Mutating an antibody Fv against a Siphonobacter acyloxyacyl hydrolase

The surface this antibody covers on its target, an acyloxyacyl hydrolase from Siphonobacter, is made mostly of loops that mix charged side chains with aromatic and aliphatic ones. All structures and effects described here come from computation, and none from experiment.

The target, possibly one domain of the protein: MKTLLRSLLCPAFVWAGSAMGQNQPLTNTHKYVGLTIERSLKSGYKLDQDYDYHATLFELNYEKPISSIVKNNIAVNLLIQPQFNWATYRDWKVEQYQDTWEAGINAGVVFHAYLDESSTRTYITISGSSGPHFIDDTPVRQASGFIFCNNIRFGFHYPITRNFNAEVRMGIRHLSNAGLVMPNYGIDNIFVGLKLDILMNPESE

The starting Fv: VH: EVQLLESGPGLVKPSQTLSLTCTVSGGPVLSRFSALSWIRQHPGKGLEWIGYIYYELLPVYNPSLKSRVAMSVDTSKNQFSLTLSSVTAADTAVYYCARYVSEKGIRIIWGQGTLVTVSS VL: DIQMTQSPSSLSASVGDRVTIACRASQSIRSSLNWYQQKPGKAPKLLIYAASKLQSGVPSRFSGSGSGTDFTLTISSVRPEDFATYFCQQFRNPTFTFGQGTKVDIK

Computed backbone of the complex, before any changes:
């Protein structure tokens, strides 16, 4: 019974531990392409928030190393994230939810914090990204049209197969136009999501 | 049963500042999913919105009036105020305060309106 | 800024007539449009919100239609209490704009 449980729980941990026990330093060489779907959990941060904006994000992801060096079990990659998103919202003018959409592209950085020195595919992520978007319609607090999308995400990345990985993540998103058109109080959301990605260069040094 | 009552001078001289106050009774002046606005109607003409305050956000003004208009809320007196500077005869109108509420159905509550005449 | 144009400026109708009032926006406002009725000496009254939704307590003879830039208020069979001035109002962020009004008089 203990052997079977170890077999079910352990294949990545045993393999990773054994490899890193051979004094090979981690390197950051993988490029990733993936698809993320995220869903908003909450509008704003107040319990009595004065608007509701609820979105589903469809994101393509590209990651490439900024440096191949892993320092203190941390690696840094470039992020590129084109998105097309569906949303519904309501504000004070009507009770009914109204449909809207957003589209744009974000760029930023992601930090991989490796949980085990023997694995380059099991890690925690912390990322920040921003970019230009267009938003079709908005609650009264935020002018529609051109907008900046600003993101912080926190996630757990885990290998599923040799080249295929999954990441569960959550974080915050802030939409605003930096004061270019008023009103600009912003649209804030907490998101959760699932990313599925593949290694573009799995046999890389 | 929220009620709105406009008050202020009925006559203002050109170049002076027009000041109006809307007193809210039967409920708080600020609430979620509600906005307070000033709207005016020139003699024999249509309606022109002046601006609104949604809950605790900063005022949004009609761009054509933005340089001359200010609106504020005094929660201790339960009042909503309008000032319009450098008035001319073109500012002669009936001024309404209104409250738009979208919680538990749509309701718009209007004051009775107050005529303000700008004349020497 | 978004300009709202109503047509006609005035019209005459007999009791029982079908009345149609048009409102055109200078750019798309999707369905962010309200219709108001105003009688002399009184504040306006909301009839239709979000282009087509009937306000509580408003008779079913009133209806609204349209989206984008072209909108219509229809009174299917005019009654004596319907002789008034009608305004459209856009509420697409960030500003509001009223149309100039349409006066409906008895023929």
């Amino acid at each position: 019974m203990k052997t079977l449980l170890r077999s079910l729980l352990c294949p990545a941990f045993v393999w990773a531990g054994s490899a890193m026990g051979q004094n090979q330093p981690l390197t950051n060489t993988h490029k990733y392409v993936g698809l993320t779907i995220e869903r908003s959990l909450k509008s704003g941060y107040k319990l009595d928030q004065d608007y509701d904006y609820h979105a589903t994000l469809f994101e393509l992801n590209y990651e490439k190393p900024i440096s191949s060096i892993v320092k203190n079990n941390i690696a840094v990659n470039l992020l590129i994230q084109p998105q097309f998103n569906w949303a519904t919202y309501r504000d004070w003018k009507v009770e009914q939810y109204q449909d809207t959409w957003e589209a744009g592209i974000n760029a930023g950085v992601v930090f991989h914090a490796y949980l085990d020195e023997s694995s380059t595919r099991t890690y925690i992520t912390i990322s920040g990204s921003s970019g230009p978007h267009f938003i079709d319609d908005t609650p009264v607090r935020q002018a529609s049209g051109f907008i900046f999308c600003n993101n912080i995400r926190f996630g757990f990345h885990y290998p599923i197969t040799r080249n295929f990985n999954a990441e569960v993540r959550m974080g915050i998103r802030h939409l605003s136009n930096a004061g270019l058109v008023m009103p600009n109080y912003g649209i804030d959301n907490i998101f959760v999501g699932l990313k599925l990605d593949i290694l573009m260069n799995p046999e890389s040094e | 049963e929220v009620q709105l009552l406009e008050s202020g001078p009925g006559l203002v001289k050109p170049s002076q500042t027009l000041s109006l106050t809307c007193t809210v009774s039967g409920g708080p002046v600020l609430s979620r999913f509600s906005a307070l606005s000033w709207i005016r109607q020139h003699p024999g003409k249509g309606l022109e919105w002046i601006g609104y305050i949604y809950y605790e956000l900063l005022p949004v003004y009609n761009p054509s009036l933005k340089s001359r208009v200010a609106m504020s809320v005094d929660t201790s007196k339960n009042q909503f105020s309008l000032t319009l500077s450098s008035v001319t005869a073109a500012d002669t109108a009936v001024y309404y305060c209104a409250r738009y509420v979208s919680e538990k159905g749509i309701r718009i509550i209007w004051g009775q309106g107050t005529l303000v005449t700008v004349s020497s | 800024d978004i300009q709202m144009t109503q047509s006609p400026s005035s019209l005459s109708a007999s009791v029982g007539d079908r009345v149609t009032i048009a409102c055109r926006a200078s750019q798309s406002i999707r369905s962010s449009l309200n219709w108001y009725q105003q009688k002399p000496g009184k504040a306006p009254k909301l009839l239709i919100y979000a282009a087509s939704k009937l306000q509580s307590g408003v008779p079913s003879r009133f209806s609204g239609s349209g989206s984008g830039t072209d909108f219509t208020l229809t009174i299917s069979s005019v009654r004596p209490e319907d002789f008034a001035t009608y305004f459209c109002q856009q509420f697409r962020n960030p500003t509001f704009t009223f149309g100039q009004g349409t006066k409906v008089d008895i023929k």

Numbering runs sequentially along each chain. Antibody residues carry the prefix VH or VL, and residues without a prefix belong to the target. At the start, the Fv gathers around the stretch from R90 to E95 and also reaches D50, D136, V140, R141 and Y185. Each mutant is compared with the parent sequence, the best design up to that point.

Would VL N93L help or hurt the interaction with the target? Prediction: It hurts, and the mutation is dropped. VL N93, in CDR-L3, lies against V140. Leucine might seem a natural partner for valine, but the mutant cannot be placed reliably on the target, so there are no new contacts to explain the loss.

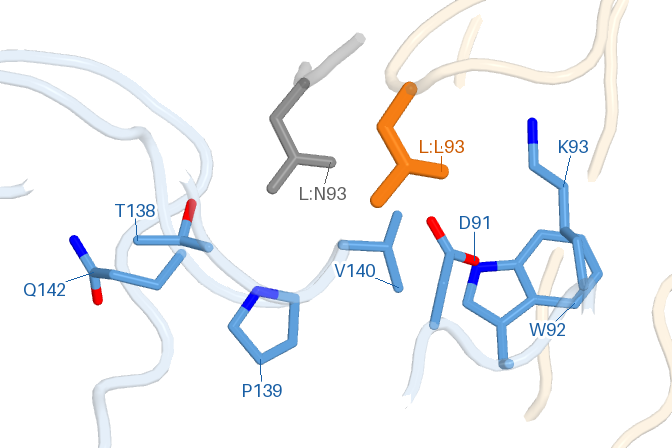
VL N93L near W92, K93 and V140, with the old side chain in gray, the new one in orange and target residues in blue. Here and below, any dashes link polar atoms that lie close in one sampled model; the discussion ignores those that don't recur across predictions.

How does affinity change with VH Y52R? Prediction: It falls, and tyrosine stays. VH Y52, in CDR-H2, rests against W92, whereas the arginine mutant has no dependable binding geometry. A charged side chain may be hard to accommodate beside this tryptophan.

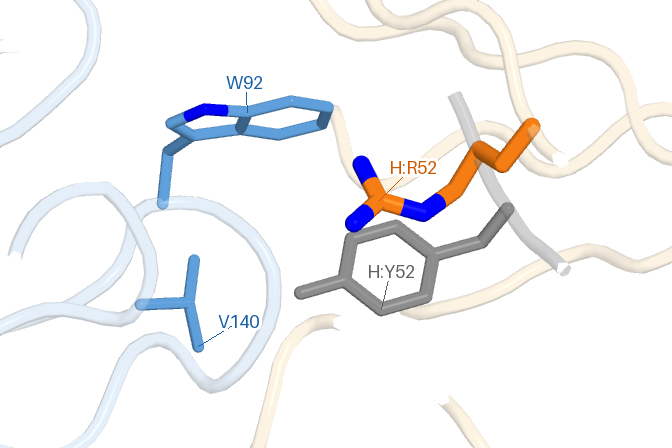
VH Y52R with target W92 and V140.

Does VH Y54L give stronger binding than the parent sequence? Prediction: Yes, and this mutant becomes the parent sequence. The CDR-H2 tyrosine touches D50, W92 and V140 and hydrogen-bonds to the D50 backbone. Leucine keeps W92 and meets R141 instead of the others. Nearby, VH Y55 gains hydrogen bonds to D48 and D50, while VH L57 loses its contacts with R141 and Y185. The smaller hydrophobic side chain may let the loop settle more comfortably.

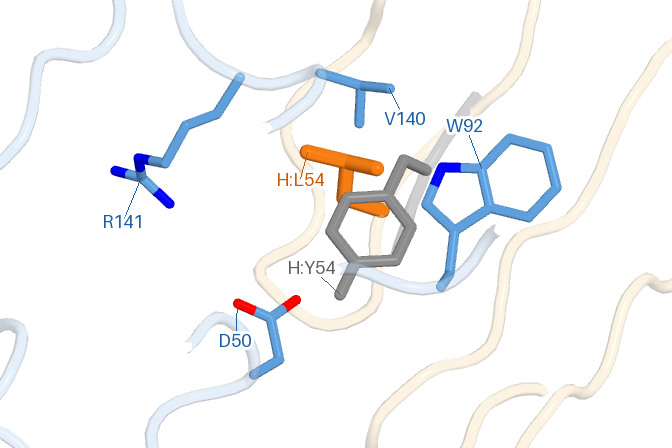
VH Y54L with target D50, W92, V140 and R141.

Where does VH V60I rank against the parent sequence? Prediction: About level, so valine is retained. Both side chains lean on P183 from CDR-H2, and the extra carbon of isoleucine finds no new partner.

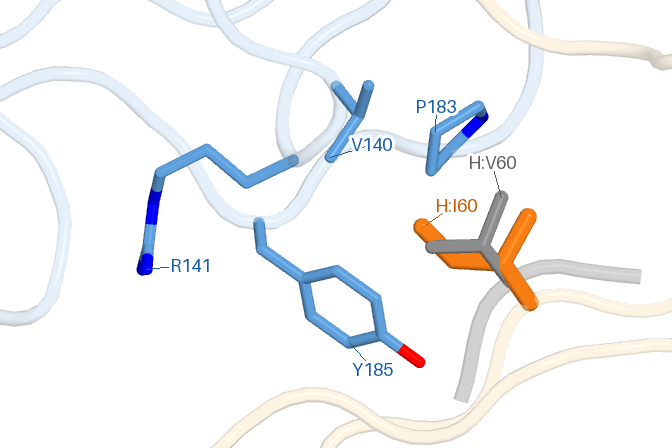
VH V60I with target V140, P183 and Y185.

Does VH S102K + VL P94R strengthen the hold on the target? Prediction: No, binding gets much weaker, and neither mutation is kept. VH S102, in CDR-H3, hydrogen-bonds to R90 through its own backbone and also to the backbone of W92. VL P94, in CDR-L3, touches P183. The mutant yields no trustworthy complex. Long, positive side chains may crowd a site that already holds R90 and K93, but the blame cannot be assigned to either one.

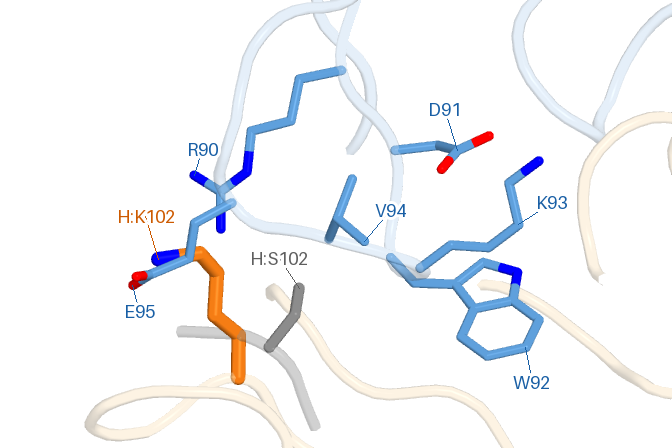
VH S102K, laid onto the parent sequence's pose, with target R90, W92, K93 and V94.

Would VH L54M help or hurt? Prediction: It hurts, so leucine stays. Methionine still touches W92 but trades R141 for V140. VH L57 and VH L58 regain contacts with Y185, yet VH F33 loses R90 and D91, and VH Y52 loses W92. Hydrophobicity alone seems insufficient here, and leucine's branched shape may better support the neighboring contacts.

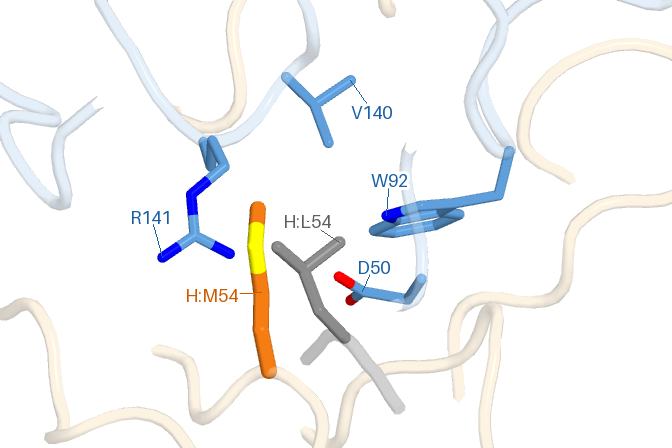
VH L54M with target W92, V140 and R141.

What happens to affinity with VH Y52M? Prediction: It rises, and the mutant becomes the parent sequence. Tyrosine now touches W92 and V140, and methionine touches only W92. However, VL F91 gains contact with W92 and VL F96 with V140, even as VH Y55 loses its hydrogen bonds to D48 and D50. A flexible side chain that, unlike arginine, is uncharged may give these light-chain rings room to close in.

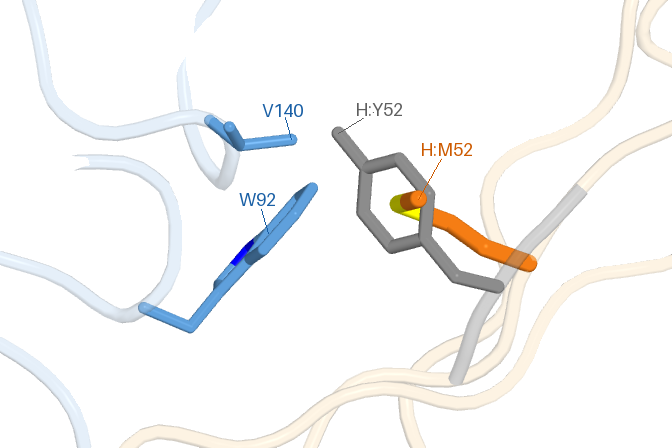
VH Y52M with target W92 and V140.

Does VH L54E bind more strongly than the parent sequence? Prediction: No, binding weakens, and leucine stays. Glutamate hydrogen-bonds to W92 but gives up leucine's contact with R141, despite carrying the opposite charge to arginine. The salt bridge from VH E56 to R141 also disappears. The new hydrogen bond probably does not repay the cost of partly burying a charge.

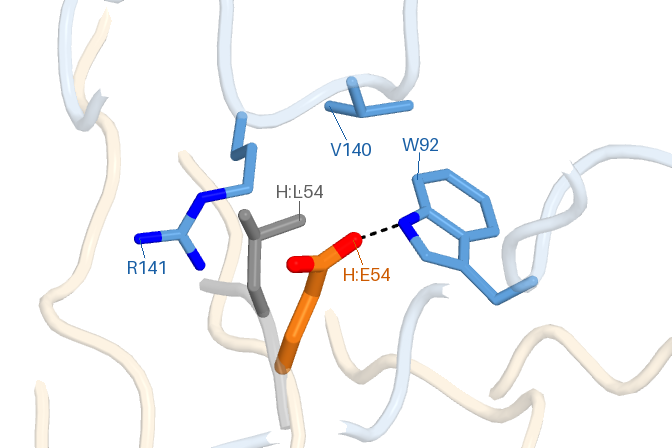
VH L54E with target W92, V140 and R141.

How should VL Y49H be ranked against the parent sequence? Prediction: Roughly level, and it is not adopted. This framework tyrosine lies against E95 and hydrogen-bonds to it, while the shorter histidine only grazes K93 and E95. Losing the bond costs little, which suggests that it is not a major support.

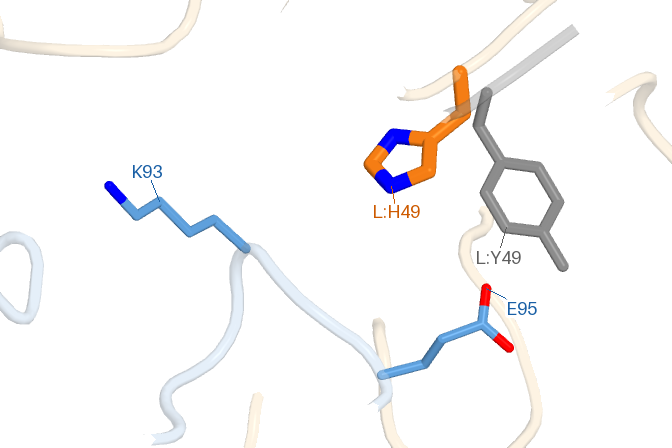
VL Y49H with target K93 and E95.

Does VL R30T + VL P94N tighten the grip on the target? Prediction: No, it loosens greatly, and both mutations are dropped. VL R30, in CDR-L1, forms salt bridges with D136 and D137 and a hydrogen bond to the D99 backbone, whereas threonine makes no lasting contact. Asparagine at VL 94 keeps proline's contact with V140 and adds P183. The lost charge pairing is a plausible cause, but removing proline may also relax CDR-L3, and this mutant cannot separate the two.

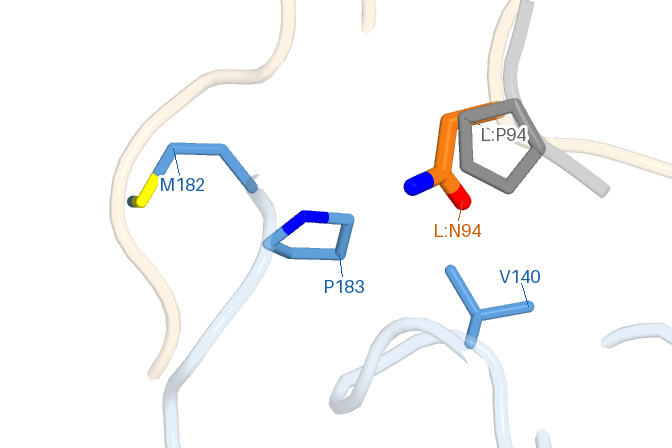
VL P94N with target V140, M182 and P183.

Would VH L30I + VH V60I help or hurt the interaction? Prediction: It helps, and both mutations enter the parent sequence. VH 30, in CDR-H1, has no persistent target contact with either side chain, and VH 60 touches P183 as before. VL R92 even loses its contacts with D136 and D137, so the contacts do not explain the gain. VH V60I alone was neutral in an earlier background, but that does not establish VH L30I as the cause.

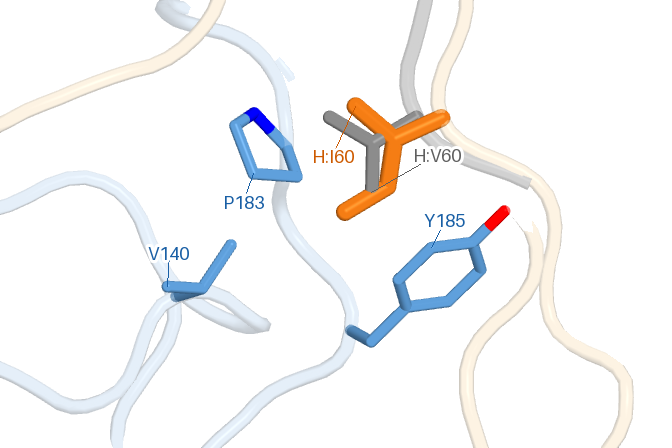
VH V60I with target V140, P183 and Y185.

How does affinity respond to VH F33N? Prediction: It holds about steady, and phenylalanine is retained. The CDR-H1 ring lies against R90, D91 and W92. Asparagine replaces that packing with a hydrogen bond to R90 and preserves the backbone hydrogen bond to D50, while VH R32 gains a salt bridge with D48. Polar contacts appear to compensate for the missing ring.

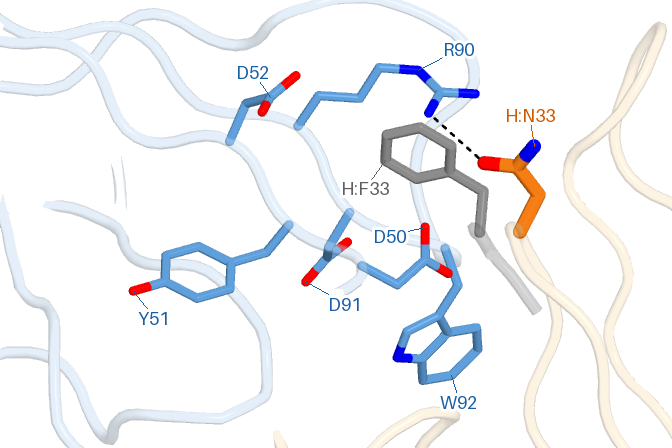
VH F33N with target D50, R90, D91 and W92.

Does VH F33W bring stronger binding than the parent sequence? Prediction: No, the two are about equal, and the parent sequence stands. The larger ring spreads over D50, Y51, R90 and D91 but loses W92 and the backbone hydrogen bond to D50. VH I106 and VL Y49 also let go of E95. This position seems to tolerate quite different side chains by exchanging one set of contacts for another.

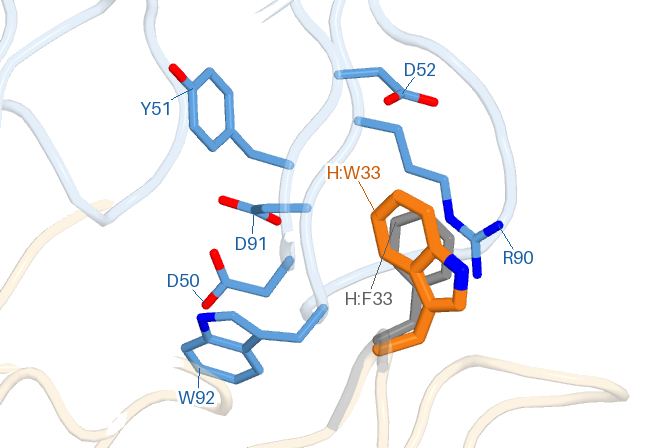
VH F33W with target D50, Y51, R90 and W92.

Where does VH M52Y + VL F96L rank against the parent sequence? Prediction: Below it, so neither mutation is kept. The restored tyrosine touches W92, as methionine does. VL F96, in CDR-L3, touches W92 and V140, but leucine holds on to neither, and VH F33 and VH L54 lose W92 as well. Thinner packing around the tryptophan may explain the decline, though either mutation could contribute.

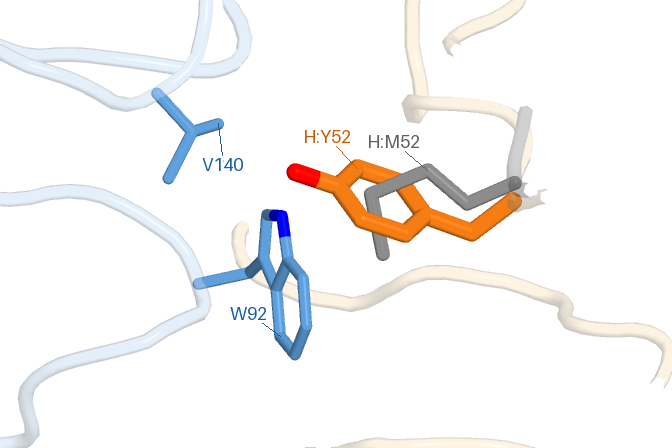
VH M52Y with target W92 and V140.

Does VH M52Y + VL T95Y strengthen the hold on the target? Prediction: No, binding gets weaker, and the pair is dropped. VH 52 again keeps its contact with W92. In CDR-L3, VL T95 has no regular partner, while tyrosine reaches M182 and P183 and hydrogen-bonds to the M182 backbone. Meanwhile, VH I106 and VL Y49 lose E95. The result fits the earlier preference for methionine at VH 52, but leaves the effect of VL T95Y alone unknown.

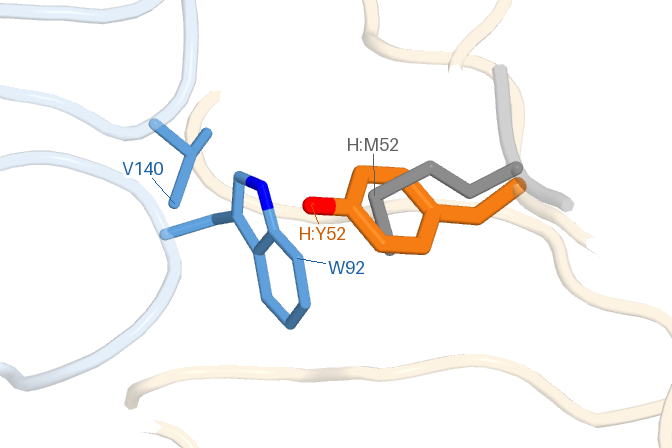
VH M52Y with target W92 and V140.

Would VL F91Y + VL F96L help or hurt? Prediction: Neither, really, and the parent sequence stands. In CDR-L3, tyrosine at VL 91 keeps the packing against W92 and K93 but loses the backbone hydrogen bond to K93. Leucine at VL 96 retains W92 and gives up V140. VH F33 and VH L54 again lose W92, this time without a clear penalty, so those lost contacts alone cannot account for the earlier decline.

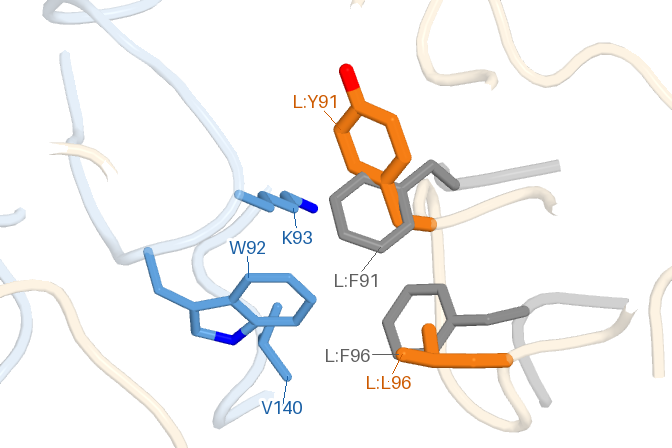
VL F91Y + VL F96L with target W92, K93 and V140.

The best design overall carries VH L30I + VH Y52M + VH Y54L + VH V60I. It is predicted to bind far better than the starting Fv, although confidence in its modelled interface is only moderate.

The final sequence: VH: EVQLLESGPGLVKPSQTLSLTCTVSGGPVISRFSALSWIRQHPGKGLEWIGMILYELLPIYNPSLKSRVAMSVDTSKNQFSLTLSSVTAADTAVYYCARYVSEKGIRIIWGQGTLVTVSS VL: DIQMTQSPSSLSASVGDRVTIACRASQSIRSSLNWYQQKPGKAPKLLIYAASKLQSGVPSRFSGSGSGTDFTLTISSVRPEDFATYFCQQFRNPTFTFGQGTKVDIK

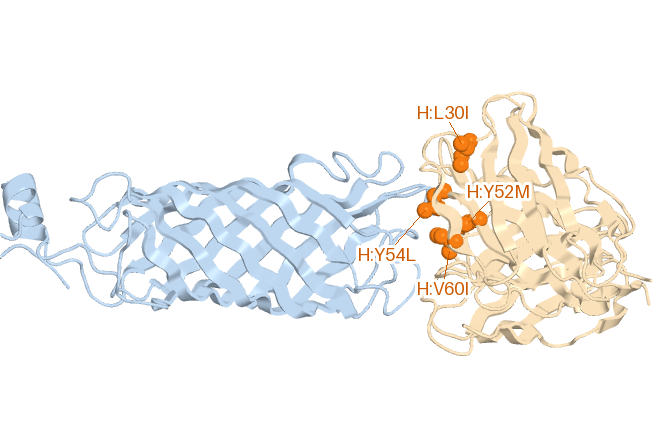
The final complex, with the target in pale blue, the Fv in pale orange and the side chains that differ from the start as orange spheres.

The predictions favor a mostly hydrophobic pocket around W92, built from VH F33, VH A35, VH M52, VH L54, VH Y100, VL F91 and VL F96. The clearest preferences are for flexible methionine at VH 52 and compact, branched leucine at VH 54. Around this pocket, VH S102 hydrogen-bonds to the target backbone, VL R30 pairs with D136, VH E56 pairs with R141, and VH I60 covers P183. A small polar residue at VH 102, arginine at VL 30 and proline at VL 94 look prudent to keep, although the evidence comes only from double mutants. VH 33 and VL 49 are more forgiving. The predictions argue against arginine at VH 52, glutamate or methionine at VH 54, a return to tyrosine at either position, and leucine at VL 93.